# Designing an antibody Fv against an Uhrbacteria HMA domain

The site on this HMA domain-containing protein from Candidatus Uhrbacteria mixes acidic, basic and nonpolar side chains across helices, strands and loops. A binder has to cover the nonpolar surface without stranding the charges beside it. All structures and binding outcomes here come from computation, not measurement.

Target sequence: MLLNLLQQKKVRSHIPVQWVCIAAQFLSNNHMHDLIFNIKNLTCDACVKVSMITLRKLPGVTDVSVDISTGAARLTSEKLIHPNDVTEALKNKGYDVAF

Starting Fv: VH: EVKLEESGAELVRPGASVTLSCAASGYTSTSFSTHWVKQPPVGGLEWIGTLNPAKGATAYNQNFKGRATLTADKSSSTAYMELRSLTSEDSAVYYCTRIDLRIVSLKKDDDFEYWGQGTSVTVSS VL: DIQMTQSPSSLSASLGGKVTITCQSSQDIEDILGWYQHKPGKGPRLLIHYASRLQPDIPSRFSGSGSGRDYSFSISNLEPEDTATYYCLQTYSKQQTFGAGTKLELK

Here is the predicted structure of the unmutated complex.
């Protein structure tokens, strides 16, 4: 989606790199935003499930994905989510986060 | 196609130990967790424990704590459960189950759960 | 440990009918609950996860609902193959807990 919209706007003959970056931010704001982080202390299946459900409850979150073996996580949302909101939500469940 | 092959039936004496195996084939990922479940002759399913091989982490049902040990051999995709100090109450069918943990997502049904056919253990005096 | 109270312990129902099985947890488990079918001589089969999400290849006549501490599982348009024992399982905590099971027989 993001690249398709940028390609359509290239019909205007010239787009500076700054406008491509702005368009990427604009498309992210209009579609979905990803927040990438690592969840520490994932030692069991329950830990992953609780973490995912907890993050899914944050306002605007549409998906959460986690690689249990590495702790790598991706939070997809309709709005930008502040990293502190992720950190607080998971800390309340006993999990530390690294950005 | 993922398949779990559990070890064959066991006939053992009270006080002995048994080690059951659960070999996976058809996996494209090395990231999974293994669970063991007991089906006694009378009564319902009882969870025994979980092993996450990537972290080496285990969790055990209190009814089996100190008597059950879960291990795995990643090179052969085989999980093991040792059950010690057997009594007649340990006579049951034991199932292994595995969950593929590559990337888990709430938006997609990416959690794949596979079950073995069970191993019968009979403890007789 | 989280206790799971499953009701009823057994059911007898007619082909084409509908049954509902319930599980109540001793605390909020945030929808982290699965429904399983178990037939003699076979391994258990996961039908529904996260309380309401149907597994691939499971017919839509199986459904799950609920939240918090109260969860329901239903089978509509009952078929002879549905004769089995059904279990809920909470995996919200490290100490996983099955419900006691519900034996379903078709007349």
């Amino acid at each position: 989606m993001l690249l398709n919209l940028l390609q359509q706007k290239k019909v205007r003959s010239h787009i500076p790199v700054q406008w491509v970056c702005i368009a990427a931010q604009f498309l992210s704001n209009n579609h979905m935003h990803d927040l990438i982080f690592n969840i520490k202390n994932l030692t069991c299946d329950a830990c992953v499930k609780v973490s995912m459900i907890t993050l899914r409850k944050l306002p605007g979150v549409t998906d959460v994905s986690v690689d249990i073996s590495t702790g790598a996580a991706r939070l997809t949302s309709e709005k930008l989510i502040h990293p502190n909101d992720v950190t607080e939500a998971l800390k309340n469940k006993g999990y530390d986060v690294a950005f | 196609e993922v398949k779990l092959e559990e070890s064959g039936a066991e006939l053992v004496r009270p006080g002995a130990s048994v080690t059951l195996s659960c070999a996976a084939s058809g996996y494209t990922s090395t990231s999974f967790s293994t669970h063991w479940v007991k089906q006694p002759p009378v009564g319902g399913l009882e969870w025994i424990g979980t092993l996450n091989p990537a972290k080496g982490a285990t969790a055990y049902n209190q009814n089996f704590k100190g008597r059950a040990t879960l291990t795995a051999d990643k090179s052969s995709s085989t999980a093991y459960m040792e059950l010690r100090s057997l009594t007649s109450e340990d006579s049951a069918v034991y199932y292994c189950t595995r969950i593929d943990l590559r990337i888990v997502s709430l938006k997609k049904d990416d959690d794949f759960e596979y079950w073995g056919q069970g191993t019968s253990v009979t403890v007789s005096s | 440990d989280i206790q799971m109270t499953q009701s009823p312990s057994s059911l007898s129902a007619s082909l084409g009918g509908k049954v509902t099985i319930t599980c109540q947890s001793s605390q909020d488990i945030e929808d982290i609950l699965g429904w399983y079918q178990h037939k003699p001589g076979k391994g258990p089969r996961l039908l529904i996860h996260y309380a309401s999400r149907l597994q691939p290849d499971i017919p839509s006549r199986f459904s799950g609902s609920g939240s918090g501490r109260d969860y329901s599982f239903s089978i509509s348009n009952l078929e002879p193959e549905d004769t089995a024992t059904y279990y809920c399982l909470q995996t919200y905590s490290k100490q996983q807990t099955f419900g006691a099971g519900t034996k379903l027989e078709l007349k």

The prefixes H: and L: mark the binder's heavy and light chains, each numbered sequentially; unprefixed residues are the target's. Each candidate is built from and compared with the parent sequence, the best design so far.

## H:H35R, H:K55L and L:I32R

H:His35 hydrogen-bonds to Asp45, H:Lys55 grazes Leu42, Ile68 and Ser69, and L:Ile32 packs against Lys49, Val50 and Ile53. The candidate comes out far behind in the prediction, with no reliable pose. Arginine beside Lys49 could crowd the helix and repel its charge, though any of the mutations may be responsible.

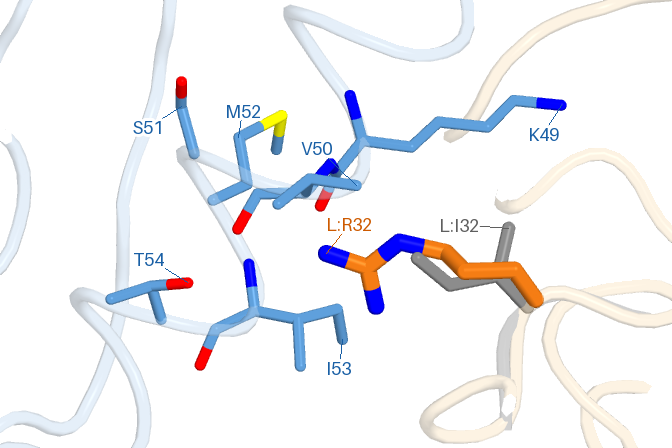
L:I32R overlaid on the parent pose near Lys49, Val50 and Ile53, with the old side chain gray, the new one orange and the target blue. Dashes in these pictures mark polar contacts in a single prediction; some don't hold up in repeat predictions, and the text doesn't count them.

## L:T91S

L:Thr91 hydrogen-bonds to Lys49. With serine, predicted binding is essentially unchanged, and the parent stays. The bond survives, suggesting that the methyl group is dispensable.

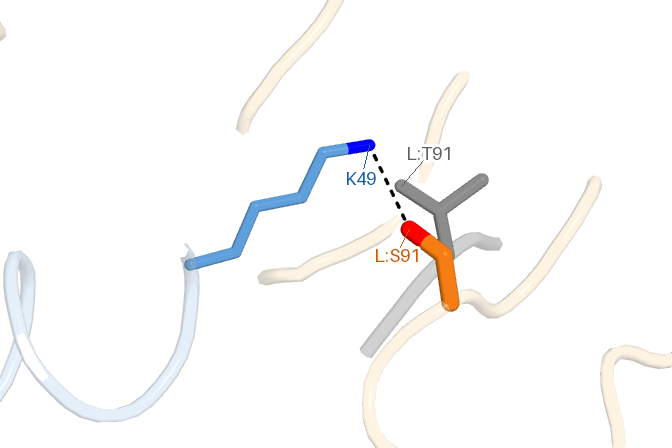
L:T91S beside Lys49.

## H:K55R and L:Y50F

H:Lys55 brushes Leu42, Ile68 and Ser69, while L:Tyr50 rests on Lys49 and Ile53. The calculation disfavors the pair. H:Arg55 hydrogen-bonds to the backbone of Leu42, Ile68 and Ser69, but L:Phe50 retains only Ile53. Losing the Lys49 contact may outweigh those new bonds.

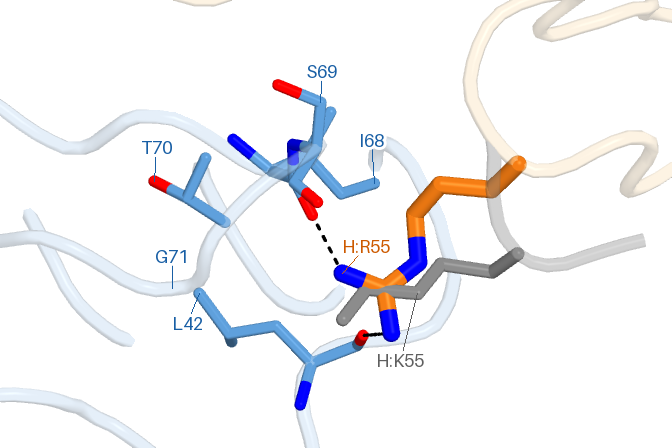
H:K55R near Leu42, Ile68 and Ser69.

## H:S33Y and H:V104P

H:Ser33 hydrogen-bonds to Asp45; H:Val104 packs on Met52 and pairs backbones with Val66. This candidate ranks lower. H:Tyr33 bonds to the Cys44 backbone and lies against Cys44, Asp45 and Ile68, while L:Gln96 picks up a bond to Asp45. H:Pro104 merely packs on Val66, and H:Lys107 loses its backbone bond to Asp63. Proline lacks an amide hydrogen, which plausibly disrupts pairing with the target strand.

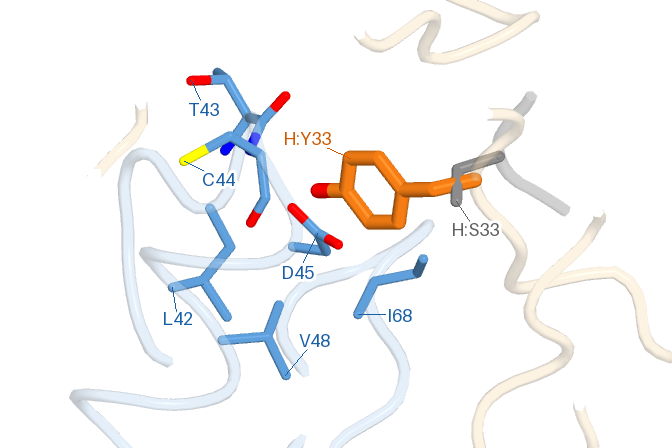
H:S33Y near Cys44, Asp45 and Ile68.

## H:N52H, H:V104Y and L:I32W

H:Asn52 lightly contacts Thr43, Asp45 and Ile68. H:Val104 meets Met52 and Val66, and L:Ile32 covers Lys49, Val50 and Ile53. The result is expected to be a much weaker binder, and its placement is uncertain. The larger rings may not fit, though none is tested alone.

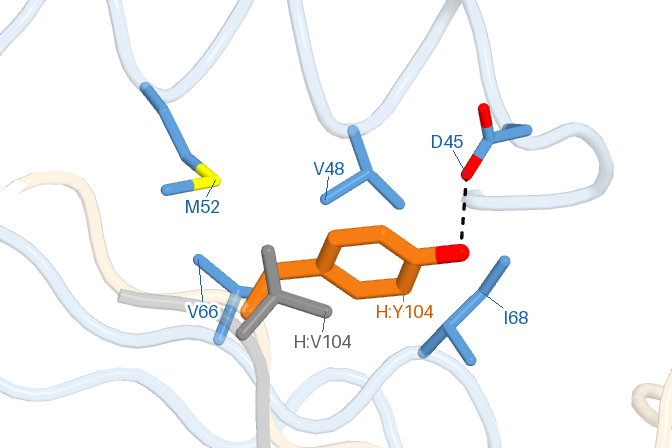
H:V104Y near Val48, Met52 and Val66.

## H:A57G, L:I32V and L:Y92F

H:Ala57 packs on Thr43, L:Ile32 on Lys49, Val50 and Ile53, and L:Tyr92 on Val50. Together the mutations are predicted to weaken binding. H:Gly57 leaves Thr43 and L:Val32 loses Val50, which L:Phe92 still touches. H:Asp111 gains a salt bridge to Lys49, while H:Ser105 loses its bond to Asp63. Thinner packing is a plausible cost.

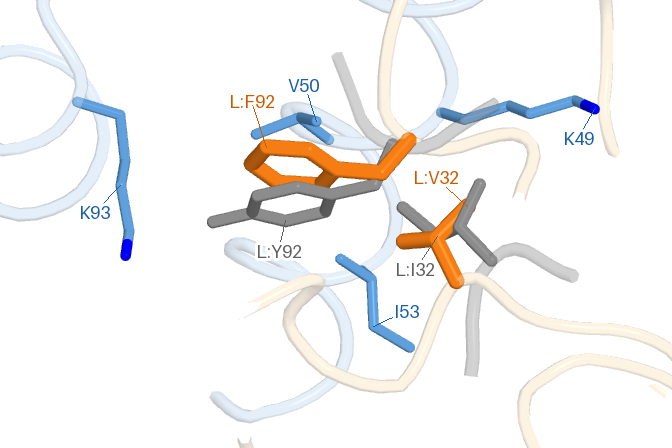
L:I32V and L:Y92F near Lys49, Val50 and Ile53.

## H:S33N, H:S105N and L:Y50M

H:Ser33 and H:Ser105 hydrogen-bond to Asp45 and Asp63, respectively, and L:Tyr50 lies against Lys49 and Ile53. The candidate ranks far lower and yields no dependable pose. The longer amides may miss the carboxylates that the serines reach, but losing the tyrosine ring could also matter.

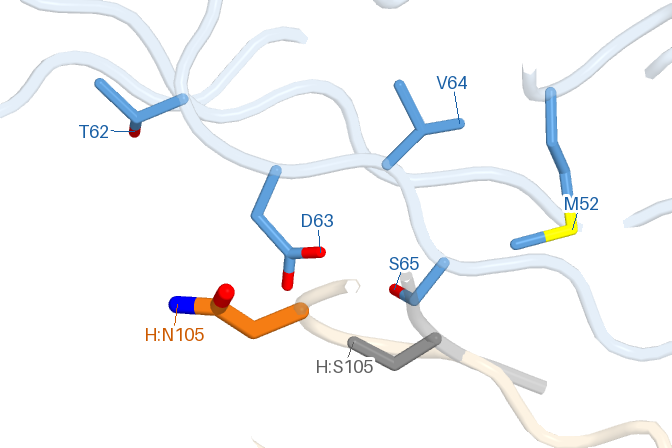
H:S105N overlaid on the parent pose near Asp63, Val64 and Ser65.

## H:A54Y and H:L106I

H:Ala54 just reaches Ser69. H:Leu106 packs on Met52, Ile53 and Arg56, and its backbone bonds to Asp63 and Val64. The prediction is about level, so the parent is retained. H:Tyr54 packs on Asn41, Leu42 and Thr43, while H:Ile106 keeps only Met52 and Arg56. Gain and loss may cancel.

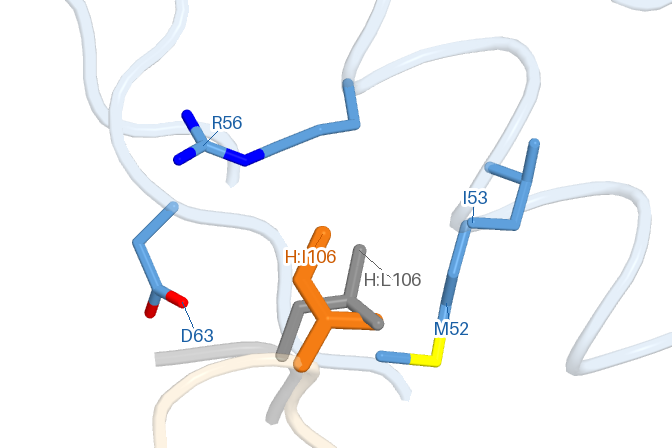
H:L106I among Met52, Ile53, Arg56 and Asp63.

## H:L101M and H:S105T

H:Leu101 packs on Ile68, and H:Ser105 hydrogen-bonds to Asp63. The calculation shows no clear preference, and neither mutation is kept. H:Met101 extends its packing to Asp45 and Val48. H:Thr105 touches Arg56 and bonds to Asp63 through its backbone, while H:Lys107 loses its own such bond. This looks like an even exchange.

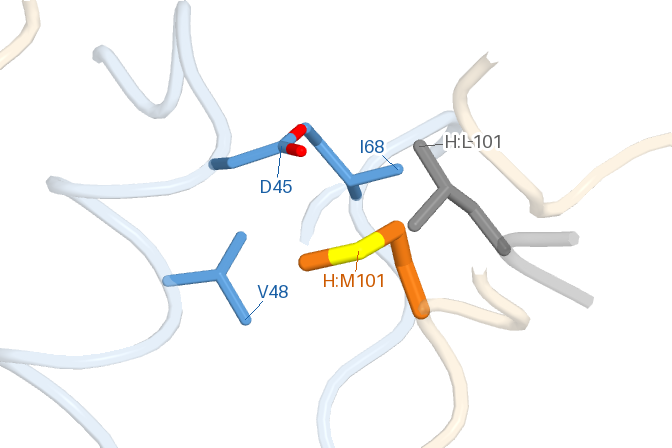
H:L101M near Asp45, Val48 and Ile68.

## H:V104A, H:K107R and L:E30K

H:Val104 contacts Met52 and Val66, H:Lys107 packs against and backbone-bonds to Asp63, and L:Glu30 forms salt bridges with Lys57 and Lys93. Predicted binding weakens sharply, with no trustworthy pose. Charge reversal beside those lysines is a natural suspect, although alanine also offers Met52 less surface.

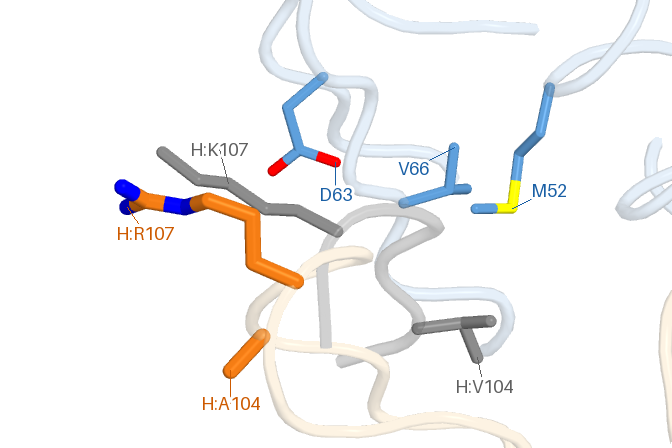
H:V104A and H:K107R overlaid on the parent pose near Met52, Asp63 and Val66.

## H:G56D

H:Gly56, in CDR-H2, has no persistent target contact. Aspartate comes out ahead in the prediction and enters the parent sequence. It makes no steady contact either, but H:Asn52 now bonds to the Thr43 backbone and H:Lys55 packs on Thr43. The benefit is probably indirect, perhaps through loop shape.

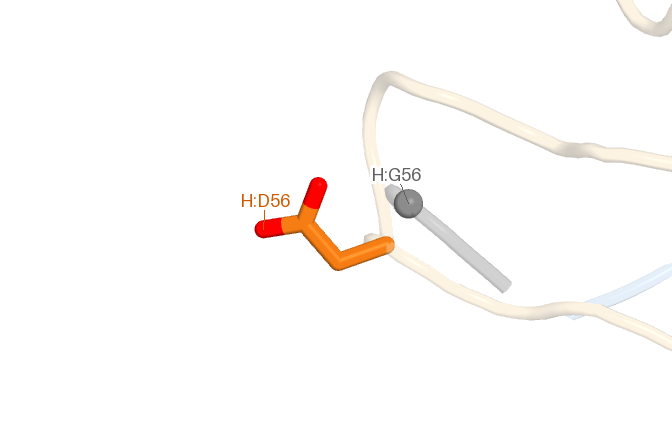
H:G56D, with no target residue close enough to draw.

## H:A57V, H:I103N and L:K94E

H:Ala57 packs on Thr43, H:Ile103 skims Val66 and Asp67, and L:Lys94 rests on Cys44. The calculation favors this candidate, which becomes the parent. H:Asn103 pairs backbones with Val66, H:Val57 only grazes Thr43, and L:Glu94 keeps Cys44. H:Leu101 gains Val48, H:Lys55 shifts from Thr43 to pack and bond with Ile68, and H:Asn52 loses its Thr43 bond. Longer strand pairing may help, as may reduced positive charge facing a lysine-rich helix, but the contributions cannot be separated.

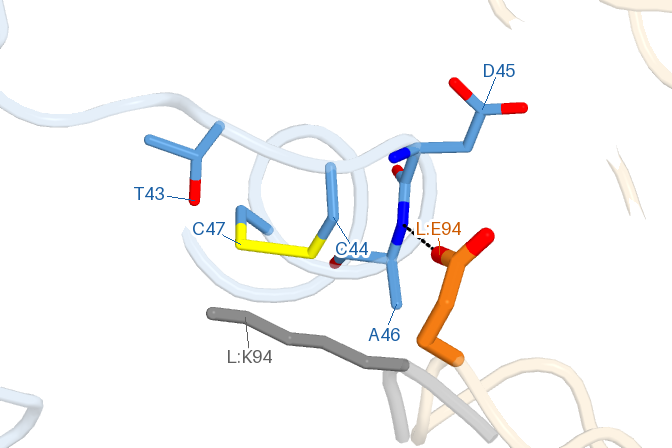
L:K94E near Cys44, Asp45 and Ala46.

## H:S33T and H:I99V

H:Ser33 hydrogen-bonds to Asp45, and H:Ile99 is marginally in contact with Asp45 and Lys49. The pair is predicted to strengthen binding and is carried forward. H:Thr33 keeps the bond and adds packing on Asp45, while H:Val99 grazes only Asp45. H:Asn52 and H:Val57 engage Thr43 and L:Tyr50 packs on Lys49, though H:Lys55 releases Ile68 and H:Arg102 releases Ser69. A snugger fit around Asp45 may explain the gain.

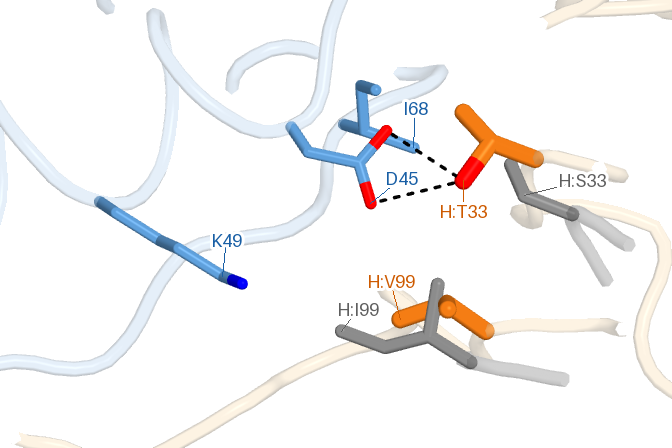
H:S33T and H:I99V near Asp45, Lys49 and Ile68.

## H:R102N and L:Y92F

H:Arg102 lightly touches Val66 and Asp67, and L:Tyr92 packs on Val50. The candidate falls far behind in the prediction. Both replacements keep those contacts, so the contacts do not explain the drop. Lost charge attraction to Asp67 or the missing tyrosine hydroxyl could contribute.

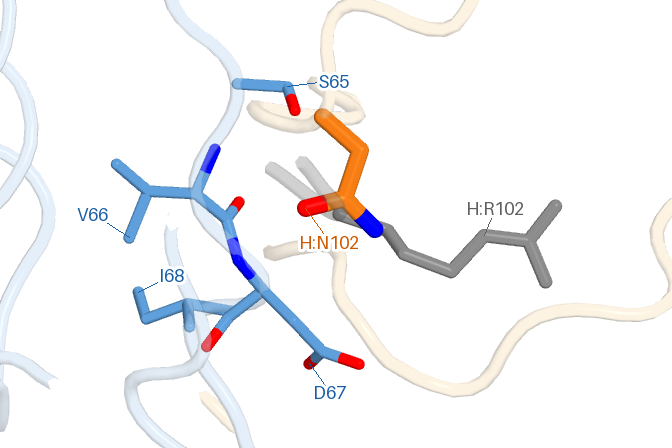
H:R102N near Val66 and Asp67, with the parent overlaid on the new pose.

## H:L106N

H:Leu106 sits against Met52, Ile53 and Arg56, with backbone bonds to Asp63 and Val64. Asparagine is strongly disfavored by the calculation. It bonds only to the Thr62 backbone, and H:Ser31 gains a bond to the Ile68 backbone. Backbone pairing disappears between H:Leu101 and Ile68, and from H:Asn103 and H:Val104 to Val66. The leucine appears to anchor much of CDR-H3.

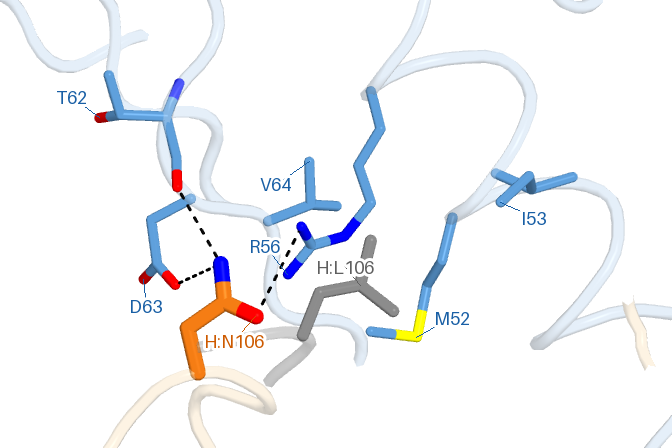
H:L106N near Met52, Ile53, Arg56 and Thr62.

## H:S31N, H:N52R and H:S105F

H:Ser31 brushes Ile68 and Ser69, H:Asn52 bonds to the Thr43 backbone, and H:Ser105 bonds to Asp63 and packs on Ser65. A much weaker binder is expected. H:Asn31 and H:Arg52 both pack on Ile68 and bond to the backbone of Ser69 and Thr43, respectively. H:Phe105 trades its contacts for Met52 and Arg56. H:Leu101 and L:Thr91 gain packing on Lys49, but H:Leu101 loses Ile68 and H:Val57 loses Thr43. The added bulk may displace CDR-H3.

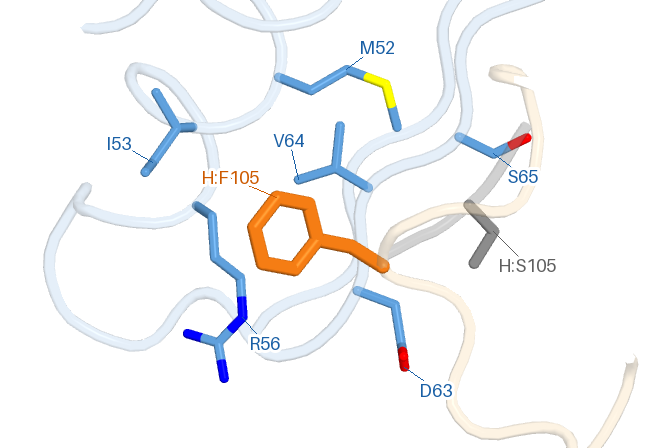
H:S105F near Met52, Arg56 and Asp63.

## H:N103T, L:Y92F and L:E94D

H:Asn103 pairs backbones with Val66, L:Tyr92 packs on Val50, and L:Glu94 now only skims Ala46. This combination ranks far lower. H:Thr103 merely brushes Ser65 and Val66, L:Phe92 keeps Val50, L:Asp94 packs on Cys44, and L:Thr91 packs on Lys49. The H:Leu101–Ile68 and H:Asn52–Thr43 bonds vanish, as does the L:Glu30–Lys57 salt bridge. Frayed strand pairing is a likely contributor, although L:Y92F recurs in losing candidates and is never isolated.

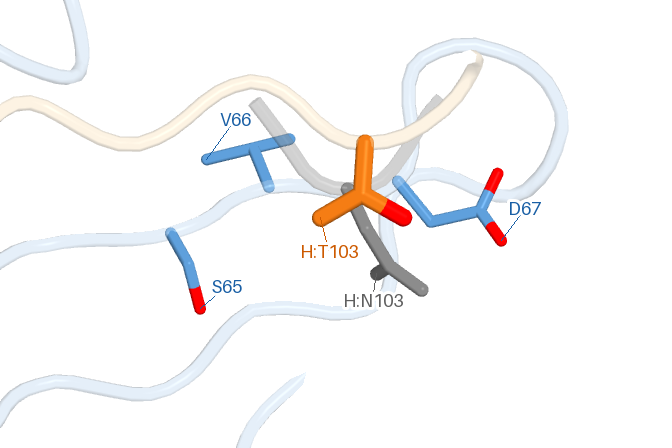
H:N103T beside Ser65, Val66 and Asp67.

## What this target wants from a binder

The best design carries H:S33T, H:G56D, H:A57V, H:I99V, H:I103N and L:K94E. It comes out far ahead of the start in the prediction, with a confidently modelled interface.

Final Fv: VH: EVKLEESGAELVRPGASVTLSCAASGYTSTSFTTHWVKQPPVGGLEWIGTLNPAKDVTAYNQNFKGRATLTADKSSSTAYMELRSLTSEDSAVYYCTRVDLRNVSLKKDDDFEYWGQGTSVTVSS VL: DIQMTQSPSSLSASLGGKVTITCQSSQDIEDILGWYQHKPGKGPRLLIHYASRLQPDIPSRFSGSGSGRDYSFSISNLEPEDTATYYCLQTYSEQQTFGAGTKLELK

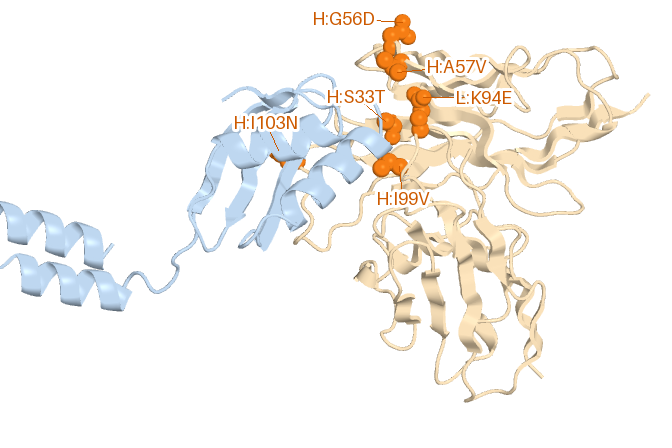
The final complex, with the target pale blue, the binder pale orange and side chains that differ from the start as orange spheres.

The predictions favor a CDR-H3 that runs along the target's strand, with backbone bonds from H:Leu101 to Ile68, H:Asn103 and H:Val104 to Val66, H:Leu106 to Val64, and H:Lys107 to Asp63. Nonpolar side chains accompany this pairing: H:Leu101 on Val48 and Ile68, H:Val104 on Met52 and, best supported, H:Leu106 on Met52, Ile53 and Arg56.

Around that core, the favored design offers compact hydrogen-bond donors: H:Thr33 and H:His35 to Asp45, H:Ser105 to Asp63, and H:Asn52 to the Thr43 backbone. Aspartate at H:56 is favored without any steady contact of its own. The light chain covers Lys49, Val50 and Ile53 with L:Ile32, L:Tyr50 and L:Tyr92, gives Lys49 a small hydroxyl partner at L:91, and meets Lys57 and Lys93 with acidic L:Glu30.

The clearest computed warning is against replacing H:Leu106 with a polar residue such as asparagine. Combined mutations suggest, less firmly, avoiding proline at H:104, large side chains at H:52, H:105 and L:32, positive charge at L:30, and loss of H:Arg102 or the L:Tyr92 hydroxyl. Extra side-chain contacts do not appear to compensate for broken strand pairing.